The binder covers a mixed surface on a Sphingomonas response regulator: a helix bearing hydrophobic and acidic side chains, a proline-rich loop beside it, and a cluster of charges at the neighbouring strand ends.

Target sequence: MPHVLIIEDMFLFRQYLSDIATLAGAGSVALASTQDDAVASARGKAPDLILSDLKLSQGSGLAAIDAILADHGEIPVIIITGYPERCDRYVEQGRMLTKPVSPDVLLHTIRAAFASRNAAAPTMGTLGGIFGVQPVGGVQHANG

Starting minibinder: MKKYDFSKLSERDQDLVSAIAWAGEVYAKKGKANEKSIEKFLRKYMKENGIDDEKILEVALELALKYIQ

In silico complex, binder last:
């Protein structure tokens, strides 16, 4: 079950995010209120998903994510912000949420991130002989 | 219909409202709840967390009611 790191400095909002991550299927949740705490948490247990506010009272959510990804490689990231124009990276991963974020939208977004982390390529590869070669265009197995 | 604007709240108040509204939604899903019982719960919840702000309550209550359906 996925381990989620939540980077958010406000206690009540951090609890909100934690509740939704748990409903989405997180096996464990780590909470960090500062950039340094987030990096230290990830070193103790690598997260399967990072859920982060953009701005922290001590440090930056983006800087925390930069450091964690440098240490651990690719980890799915969801950014939650009231100021999406201030975010200049991780936007291409398609998981930036603008406040106010409804619980349903947040839940769905977290579940989608879990699915992408655990997703194998479609099983079409197990039939690769058929899929890797263009199917014969309406001709039966006559070439045999 | 709405008399207040989430977007005019400070970033901190937006976070508070979102968290408080969620607490109201959780409360309402545990049993029979109506607007008055949710409001009473939210006032108690906010007081327990050191928050005494009627604008926060009004916005959080409206969000909770919106998302419960």
């Amino acid at each position: 079950m996925p381990h989620v790191l939540i980077i958010e400095d406000m206690f009540l909002f951090r609890q909100y995010l934690s509740d939704i991550a748990t409903l989405a299927g997180a096996g464990s949740v780590a909470l960090a209120s500062t950039q340094d705490d987030a990096v230290a948490s990830a070193r103790g247990k690598a997260p399967d998903l990072i859920l982060s506010d953009l701005k922290l009272s001590q440090g930056s959510g983006l800087a925390a994510i930069d450091a964690i990804l440098a240490d651990h490689g690719e980890i799915p990231v969801i950014i939650i912000t009231g100021y999406p124009e201030r975010c200049d990276r991780y936007v291409e991963q398609g998981r930036m949420l603008t406040k106010p974020v409804s619980p349903d939208v947040l839940l769905h977004t977290i579940r989608a991130a879990f699915a992408s982390r655990n997703a194998a390529a479609p099983t079409m590869g197990t039939l690769g002989g058929i899929f890797g070669v263009q199917p014969v265009g309406g001709v039966q197995h006559a070439n045999g | 219909m709405k008399k207040y604007d989430f977007s005019k709240l400070s970033e901190r108040d937006q976070d508070l409202v979102s968290a408080i509204a969620w607490a109201g939604e959780v409360y309402a899903k545990k049993g029979k709840a109506n607007e008055k019982s949710i409001e009473k719960f939210l006032r108690k919840y906010m007081k327990e967390n050191g928050i005494d702000d009627e604008k926060i309550l009004e916005v959080a209550l409206e969000l909770a009611l919106k998302y419960i359906q």

The binder's second helix supplies most of the starting contacts, reaching from target Tyr83 past Met10 and Phe13 to Asp19. Its first and fourth helices meet the target loop from Lys99 to Pro103, and its third touches target Leu12. All structures and binding changes here come from a computational model, not from measurement.

## Candidate 1

All told, the variant with Arg12 to Ser and Ala19 to Met is predicted to bind far more weakly. Both original residues sit in the second helix, against target Met10 and Leu12 respectively. No reliable complex emerges, so crowding by the larger methionine is only a possibility.

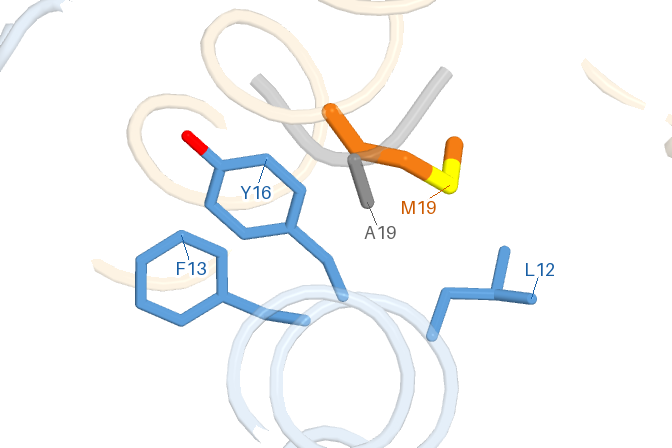
Ala19 to Met near target Leu12, Phe13 and Tyr16, with the old side chain gray, the new orange and the target blue. In every panel, a dashed line is a polar contact in that particular model; the discussion ignores those that don't recur across predictions.

## Candidate 2

Trp22 to Tyr and Val26 to Lys bring a predicted gain in binding. Tyrosine preserves tryptophan's packing against target Tyr16, Asp19, Ile20 and Pro103, and its hydrogen bond to Asp19. Lysine adds a salt bridge to that aspartate where valine made no steady contact, a plausible source of the gain. Binder Glu25 also reaches target Pro103. Both mutations carry forward.

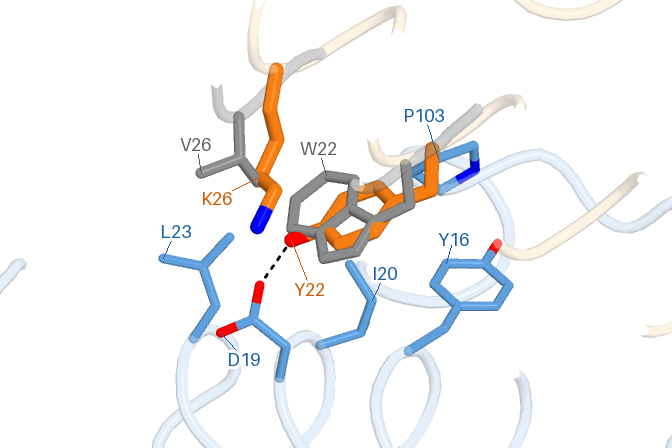
Trp22 to Tyr and Val26 to Lys, with target Tyr16, Asp19, Ile20 and Pro103.

## Candidate 3

If Glu11 to Val and Tyr67 to Leu are introduced, the model forecasts greatly impaired binding. Valine escapes a like charge at target Asp53 but loses target Lys55. In the fourth helix, leucine keeps target Pro103 but loses Ser102, while binder Glu25 and Leu63 also lose contacts. Reduced packing may outweigh the relieved repulsion.

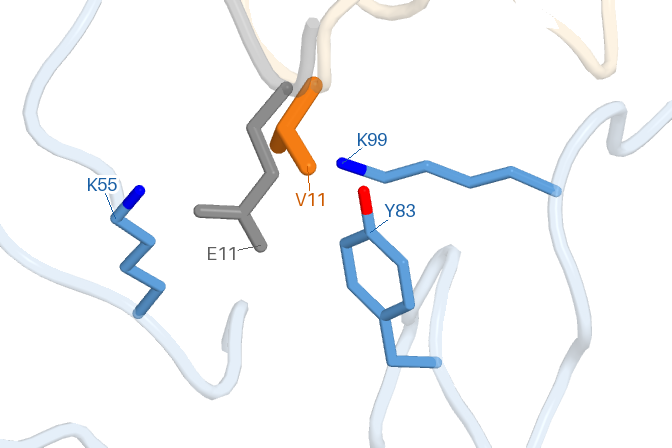
Glu11 to Val beside target Lys55, Tyr83 and Lys99.

## Candidate 4

With Ser18 to Gln and Tyr67 to Trp, predicted affinity improves over the running best. Serine touched only target Phe13; the longer glutamine also reaches Lys99 and Pro100 and hydrogen-bonds to the Val101 backbone. Tryptophan's larger ring adds target Val101 to Ser102 and Pro103. Fuller coverage of this loop probably helps, and both mutations stay.

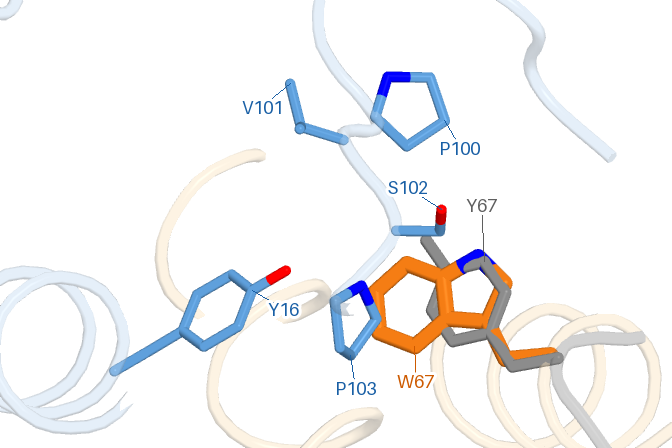
Tyr67 to Trp along target Pro100, Val101, Ser102 and Pro103.

## Candidate 5

Ser10 to Gly with Tyr22 to Phe is thought to leave the binder much less able to bind. Phenylalanine packs as tyrosine did but lacks the hydroxyl that bonded to target Asp19. That loss is a likely cause, although glycine, still only grazing target Tyr83, could also loosen the binder's loop.

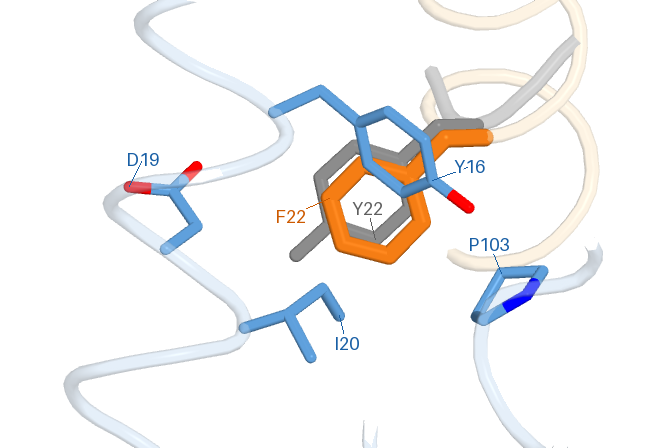
Tyr22 to Phe among target Tyr16, Asp19, Ile20 and Pro103.

## Candidate 6

After Asp15 to Arg and Lys66 to Ala, modelled affinity is lower. Aspartate sat near the target's acidic Glu8 and Asp53 but paired with Lys99. Arginine trades that salt bridge for bridges to target Glu8, Asp9 and Asp53, which looks attractive on paper. Position 66 makes no steady contact either way, so the Lys99 pairing may matter more.

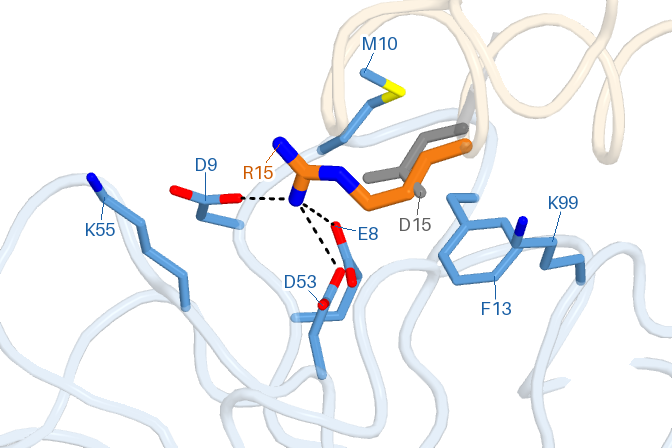
Asp15 to Arg near target Glu8, Asp9, Asp53 and Lys99.

## Candidate 7

The variant combining Gln14 to Asn, Leu16 to Thr, Glu25 to Asp and Lys26 to Glu is computed to bind far more weakly. Reversing the charge at 26 removes the salt bridge to target Asp19. Threonine keeps target Met10, but the shorter Asn14 and Asp25 draw back from target Tyr83 and Pro103 respectively, and binder Phe6 loses target Lys99. The causes cannot be separated.

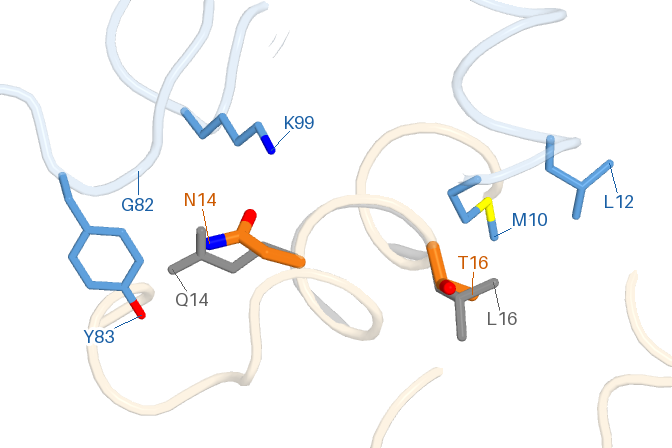
Leu16 to Thr and Gln14 to Asn, with target Met10, Leu12, Tyr83 and Lys99.

## Candidate 8

For Phe6 to Arg and Asp15 to Gln, the predicted consequence is a large loss of binding. Glutamine hydrogen-bonds to target Glu8 and Asp53 but cannot form a salt bridge with Lys99. In the first helix, arginine keeps target Pro100 but loses phenylalanine's packing on Lys99. Both mutations thus give up a hold on the same lysine.

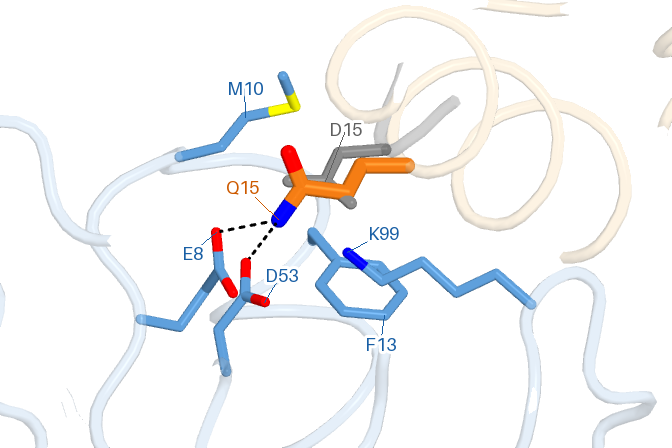
Asp15 to Gln near target Glu8, Asp53 and Lys99.

## Candidate 9

If Gln18 to Glu and Tyr22 to Lys are introduced, binding is expected to suffer badly. The model finds no dependable placement, leaving the new contacts unknown. Lysine could in principle pair with target Asp19, but offers no ring to lay against Tyr16 and Ile20.

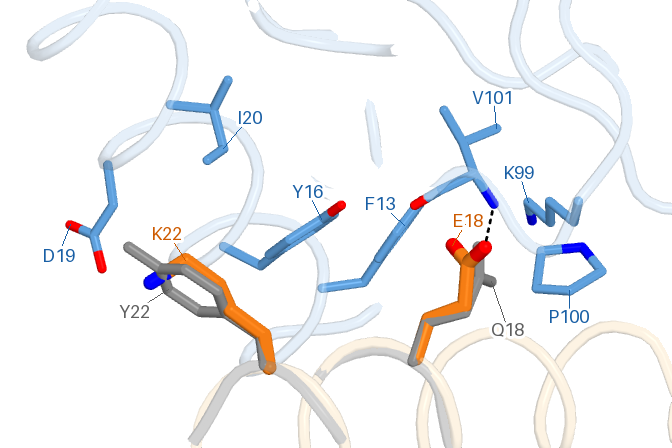
Gln18 to Glu and Tyr22 to Lys, with target Phe13, Tyr16, Asp19 and Val101.

## Candidate 10

With Gln18 to Ser and Glu25 to Phe, predicted affinity is roughly retained, and the running best stands. Serine keeps only target Phe13, surrendering the loop contacts and backbone hydrogen bond. Phenylalanine packs on target Pro103, as glutamate did. Either the ring compensates, or Trp67 supplied much of the gain in candidate 4.

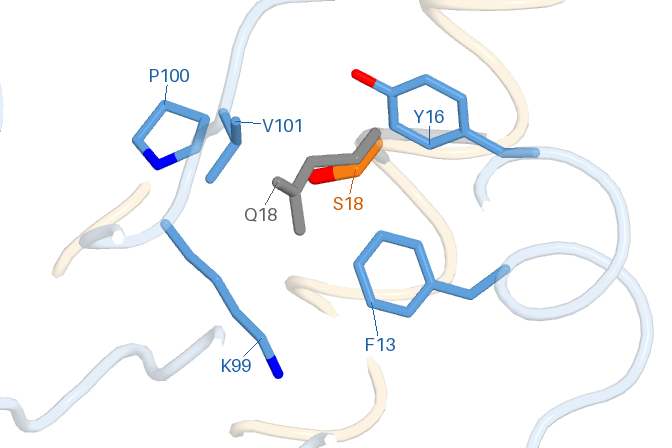
Gln18 to Ser near target Phe13, Lys99, Pro100 and Val101.

## Candidate 11

Gln14 to Ser with Gln18 to Asp is predicted to leave the binder far less able to bind. Serine now packs on target Lys99. Aspartate exchanges that lysine for target Tyr16 and keeps the Val101 backbone bond, and binder Glu11 gains a salt bridge to Lys99. These contacts do not explain the decline, though burying a charge beside target Phe13 may be costly.

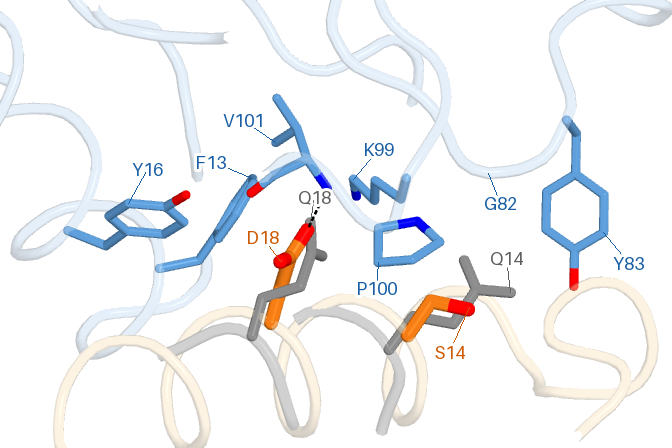
Gln18 to Asp and Gln14 to Ser, with target Phe13, Tyr16, Lys99 and Val101.

## Candidate 12

After Phe6 to Ile, Asp15 to Asn, Tyr22 to Val and Trp67 to Ser, computed affinity is much lower. No credible complex forms. Three interface rings and the charge paired with target Lys99 disappear together, so no single mutation can be blamed.

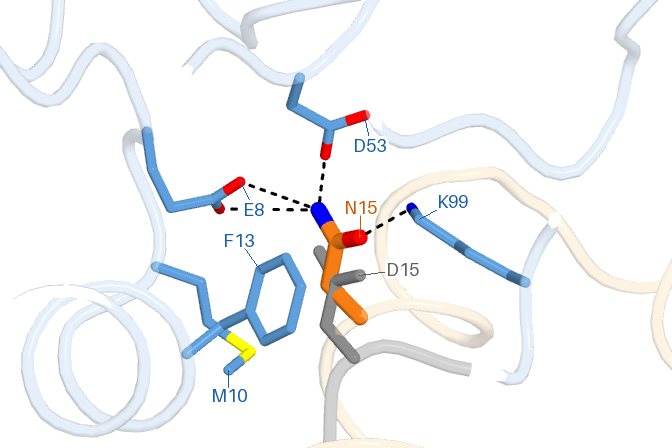
Asp15 to Asn near target Glu8, Phe13, Asp53 and Lys99.

## Candidate 13

Overall, the variant with Leu9 to Ile, Asp15 to Ala, Gln18 to Glu and Tyr22 to Leu is predicted to bind far more weakly. Glutamate keeps the bond to target Val101, but positions 9, 15 and 22 lose their polar links to target Tyr83, Lys99 and Asp19 respectively. New packing elsewhere apparently cannot compensate.

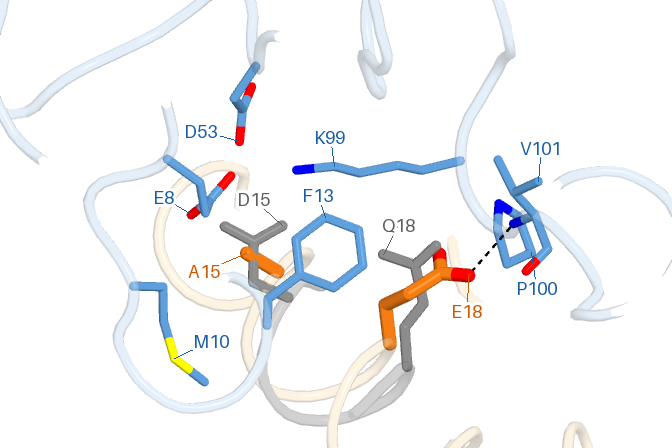
Gln18 to Glu and Asp15 to Ala, with target Met10, Phe13, Lys99 and Val101.

## Candidate 14

Tyr22 to Leu and Tyr45 to Leu produce a modelled loss of binding. Leu22 picks up target Phe13 and Leu106 but abandons Ile20 and the Asp19 hydrogen bond. Position 45, in the third helix, only brushes target Leu12 either way, which points to position 22 as the likelier cause.

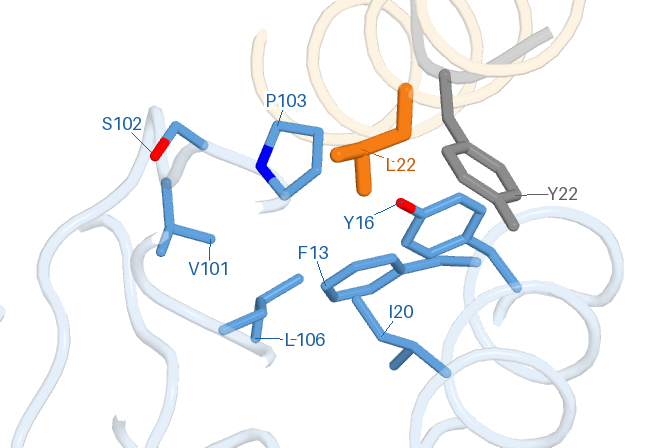
Tyr22 to Leu among target Phe13, Tyr16, Pro103 and Leu106.

## Candidate 15

If Ala19 to Leu and Glu25 to Asp are introduced, the prediction is a severe impairment. Leucine still touches target Leu12, while aspartate scarcely reaches Pro103. Binder Tyr22 and Lys26 both lose their bonds to target Asp19, despite a new bridge from binder Lys29 to target Asp104. The bulkier leucine may be displacing the helix.

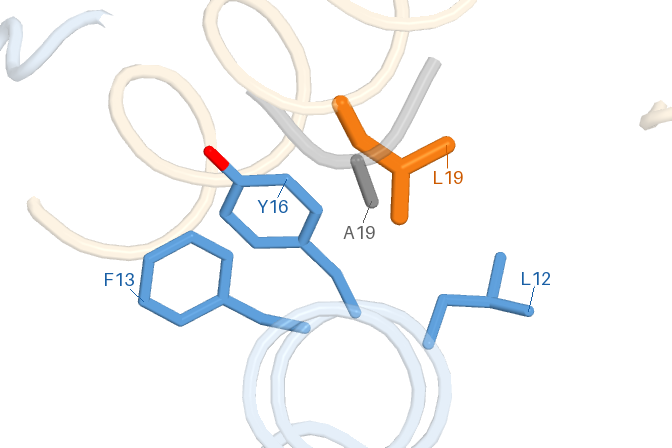
Ala19 to Leu near target Leu12, Phe13 and Tyr16.

## Candidate 16

With Tyr4 to Glu, Glu25 to Ala, Val59 to Asp and Lys66 to Gln, predicted affinity improves, and all four carry forward. Alanine gives up target Pro103, and the other positions have no steady target contact before or after. The contacts at these sites do not account for the gain.

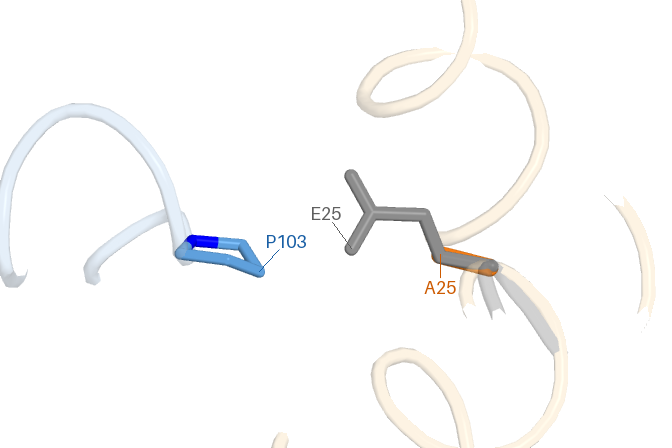
Glu25 to Ala beside target Pro103.

## Candidate 17

Ser10 to Pro, Glu11 to Asp, Leu16 to Phe and Ala19 to Ser are expected to leave the binder about as able to bind, and none is kept. Position 11 swaps a salt bridge with target Arg86 for one with Lys55, and Pro10 loses a faint touch on target Tyr83. Phe16 adds target Leu12 to Met10, Ser19 bonds to the target Phe13 backbone, and binder Asn49 loses Leu12. These exchanges may cancel.

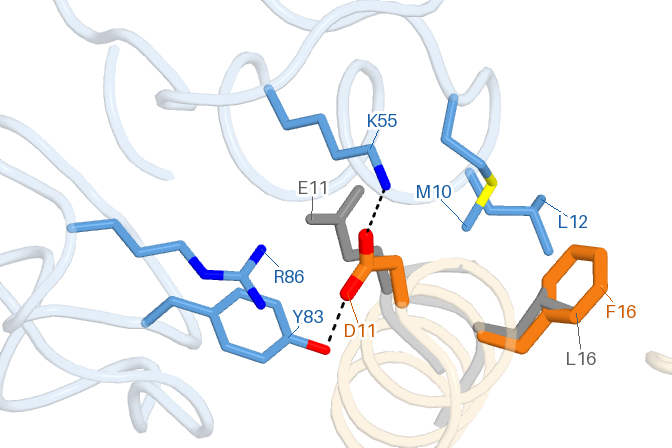
Glu11 to Asp and Leu16 to Phe, with target Met10, Leu12, Lys55 and Arg86.

## Candidate 18

After Phe6 to His and Tyr22 to Ile, predicted affinity is far lower. The model cannot place the binder with confidence. Histidine is a more polar partner for target Pro100, and isoleucine cannot hydrogen-bond to target Asp19; either could contribute.

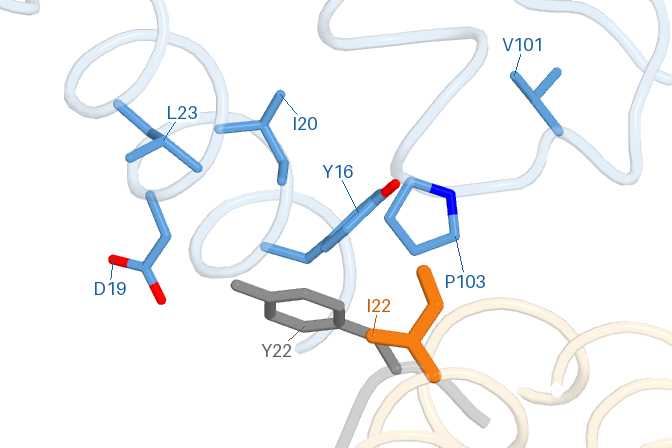
Tyr22 to Ile near target Tyr16, Asp19, Ile20 and Pro103.

## What this target wants

The best design is candidate 16, which retains the mutations of candidates 2 and 4. It has a confidently modelled interface and is predicted to bind far better than the start.

Final sequence: MKKEDFSKLSERDQDLVQAIAYAGAKYAKKGKANEKSIEKFLRKYMKENGIDDEKILEDALELALQWIQ

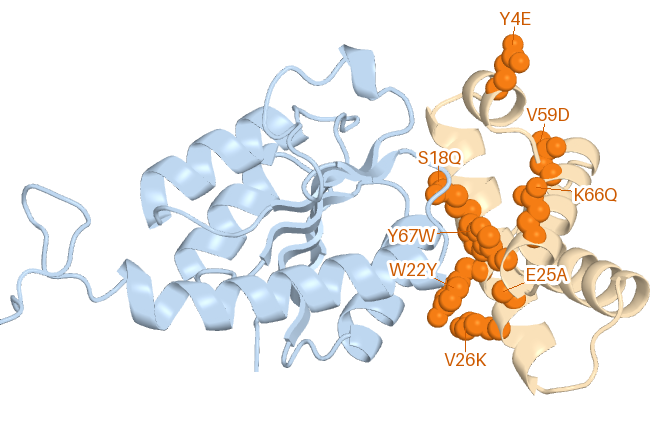
The final complex, with the target pale blue, the binder pale orange and the changed side chains as orange spheres.

The predictions favor a hydrogen-bonding aromatic at binder position 22 and lysine at 26, both engaging target Asp19. Along the target's Lys99 to Pro103 loop, they favor Phe6, Trp67 and an Asp15 paired with Lys99, despite the acids nearby. Gln18 suits the loop backbone, although serine is tolerated alongside Phe25. Position 11 appears to want an acid near target Lys55 and Arg86, position 16 a hydrophobic side chain on target Met10, and position 19 a small one against target Leu12.

The predictions disfavor bulk at 19, acids at 18 or 26, removing the acid at 15, and losing the ring or hydrogen bond at 22. Every candidate combines mutations, so these preferences remain inferences, and added contacts alone do not guarantee better predicted binding.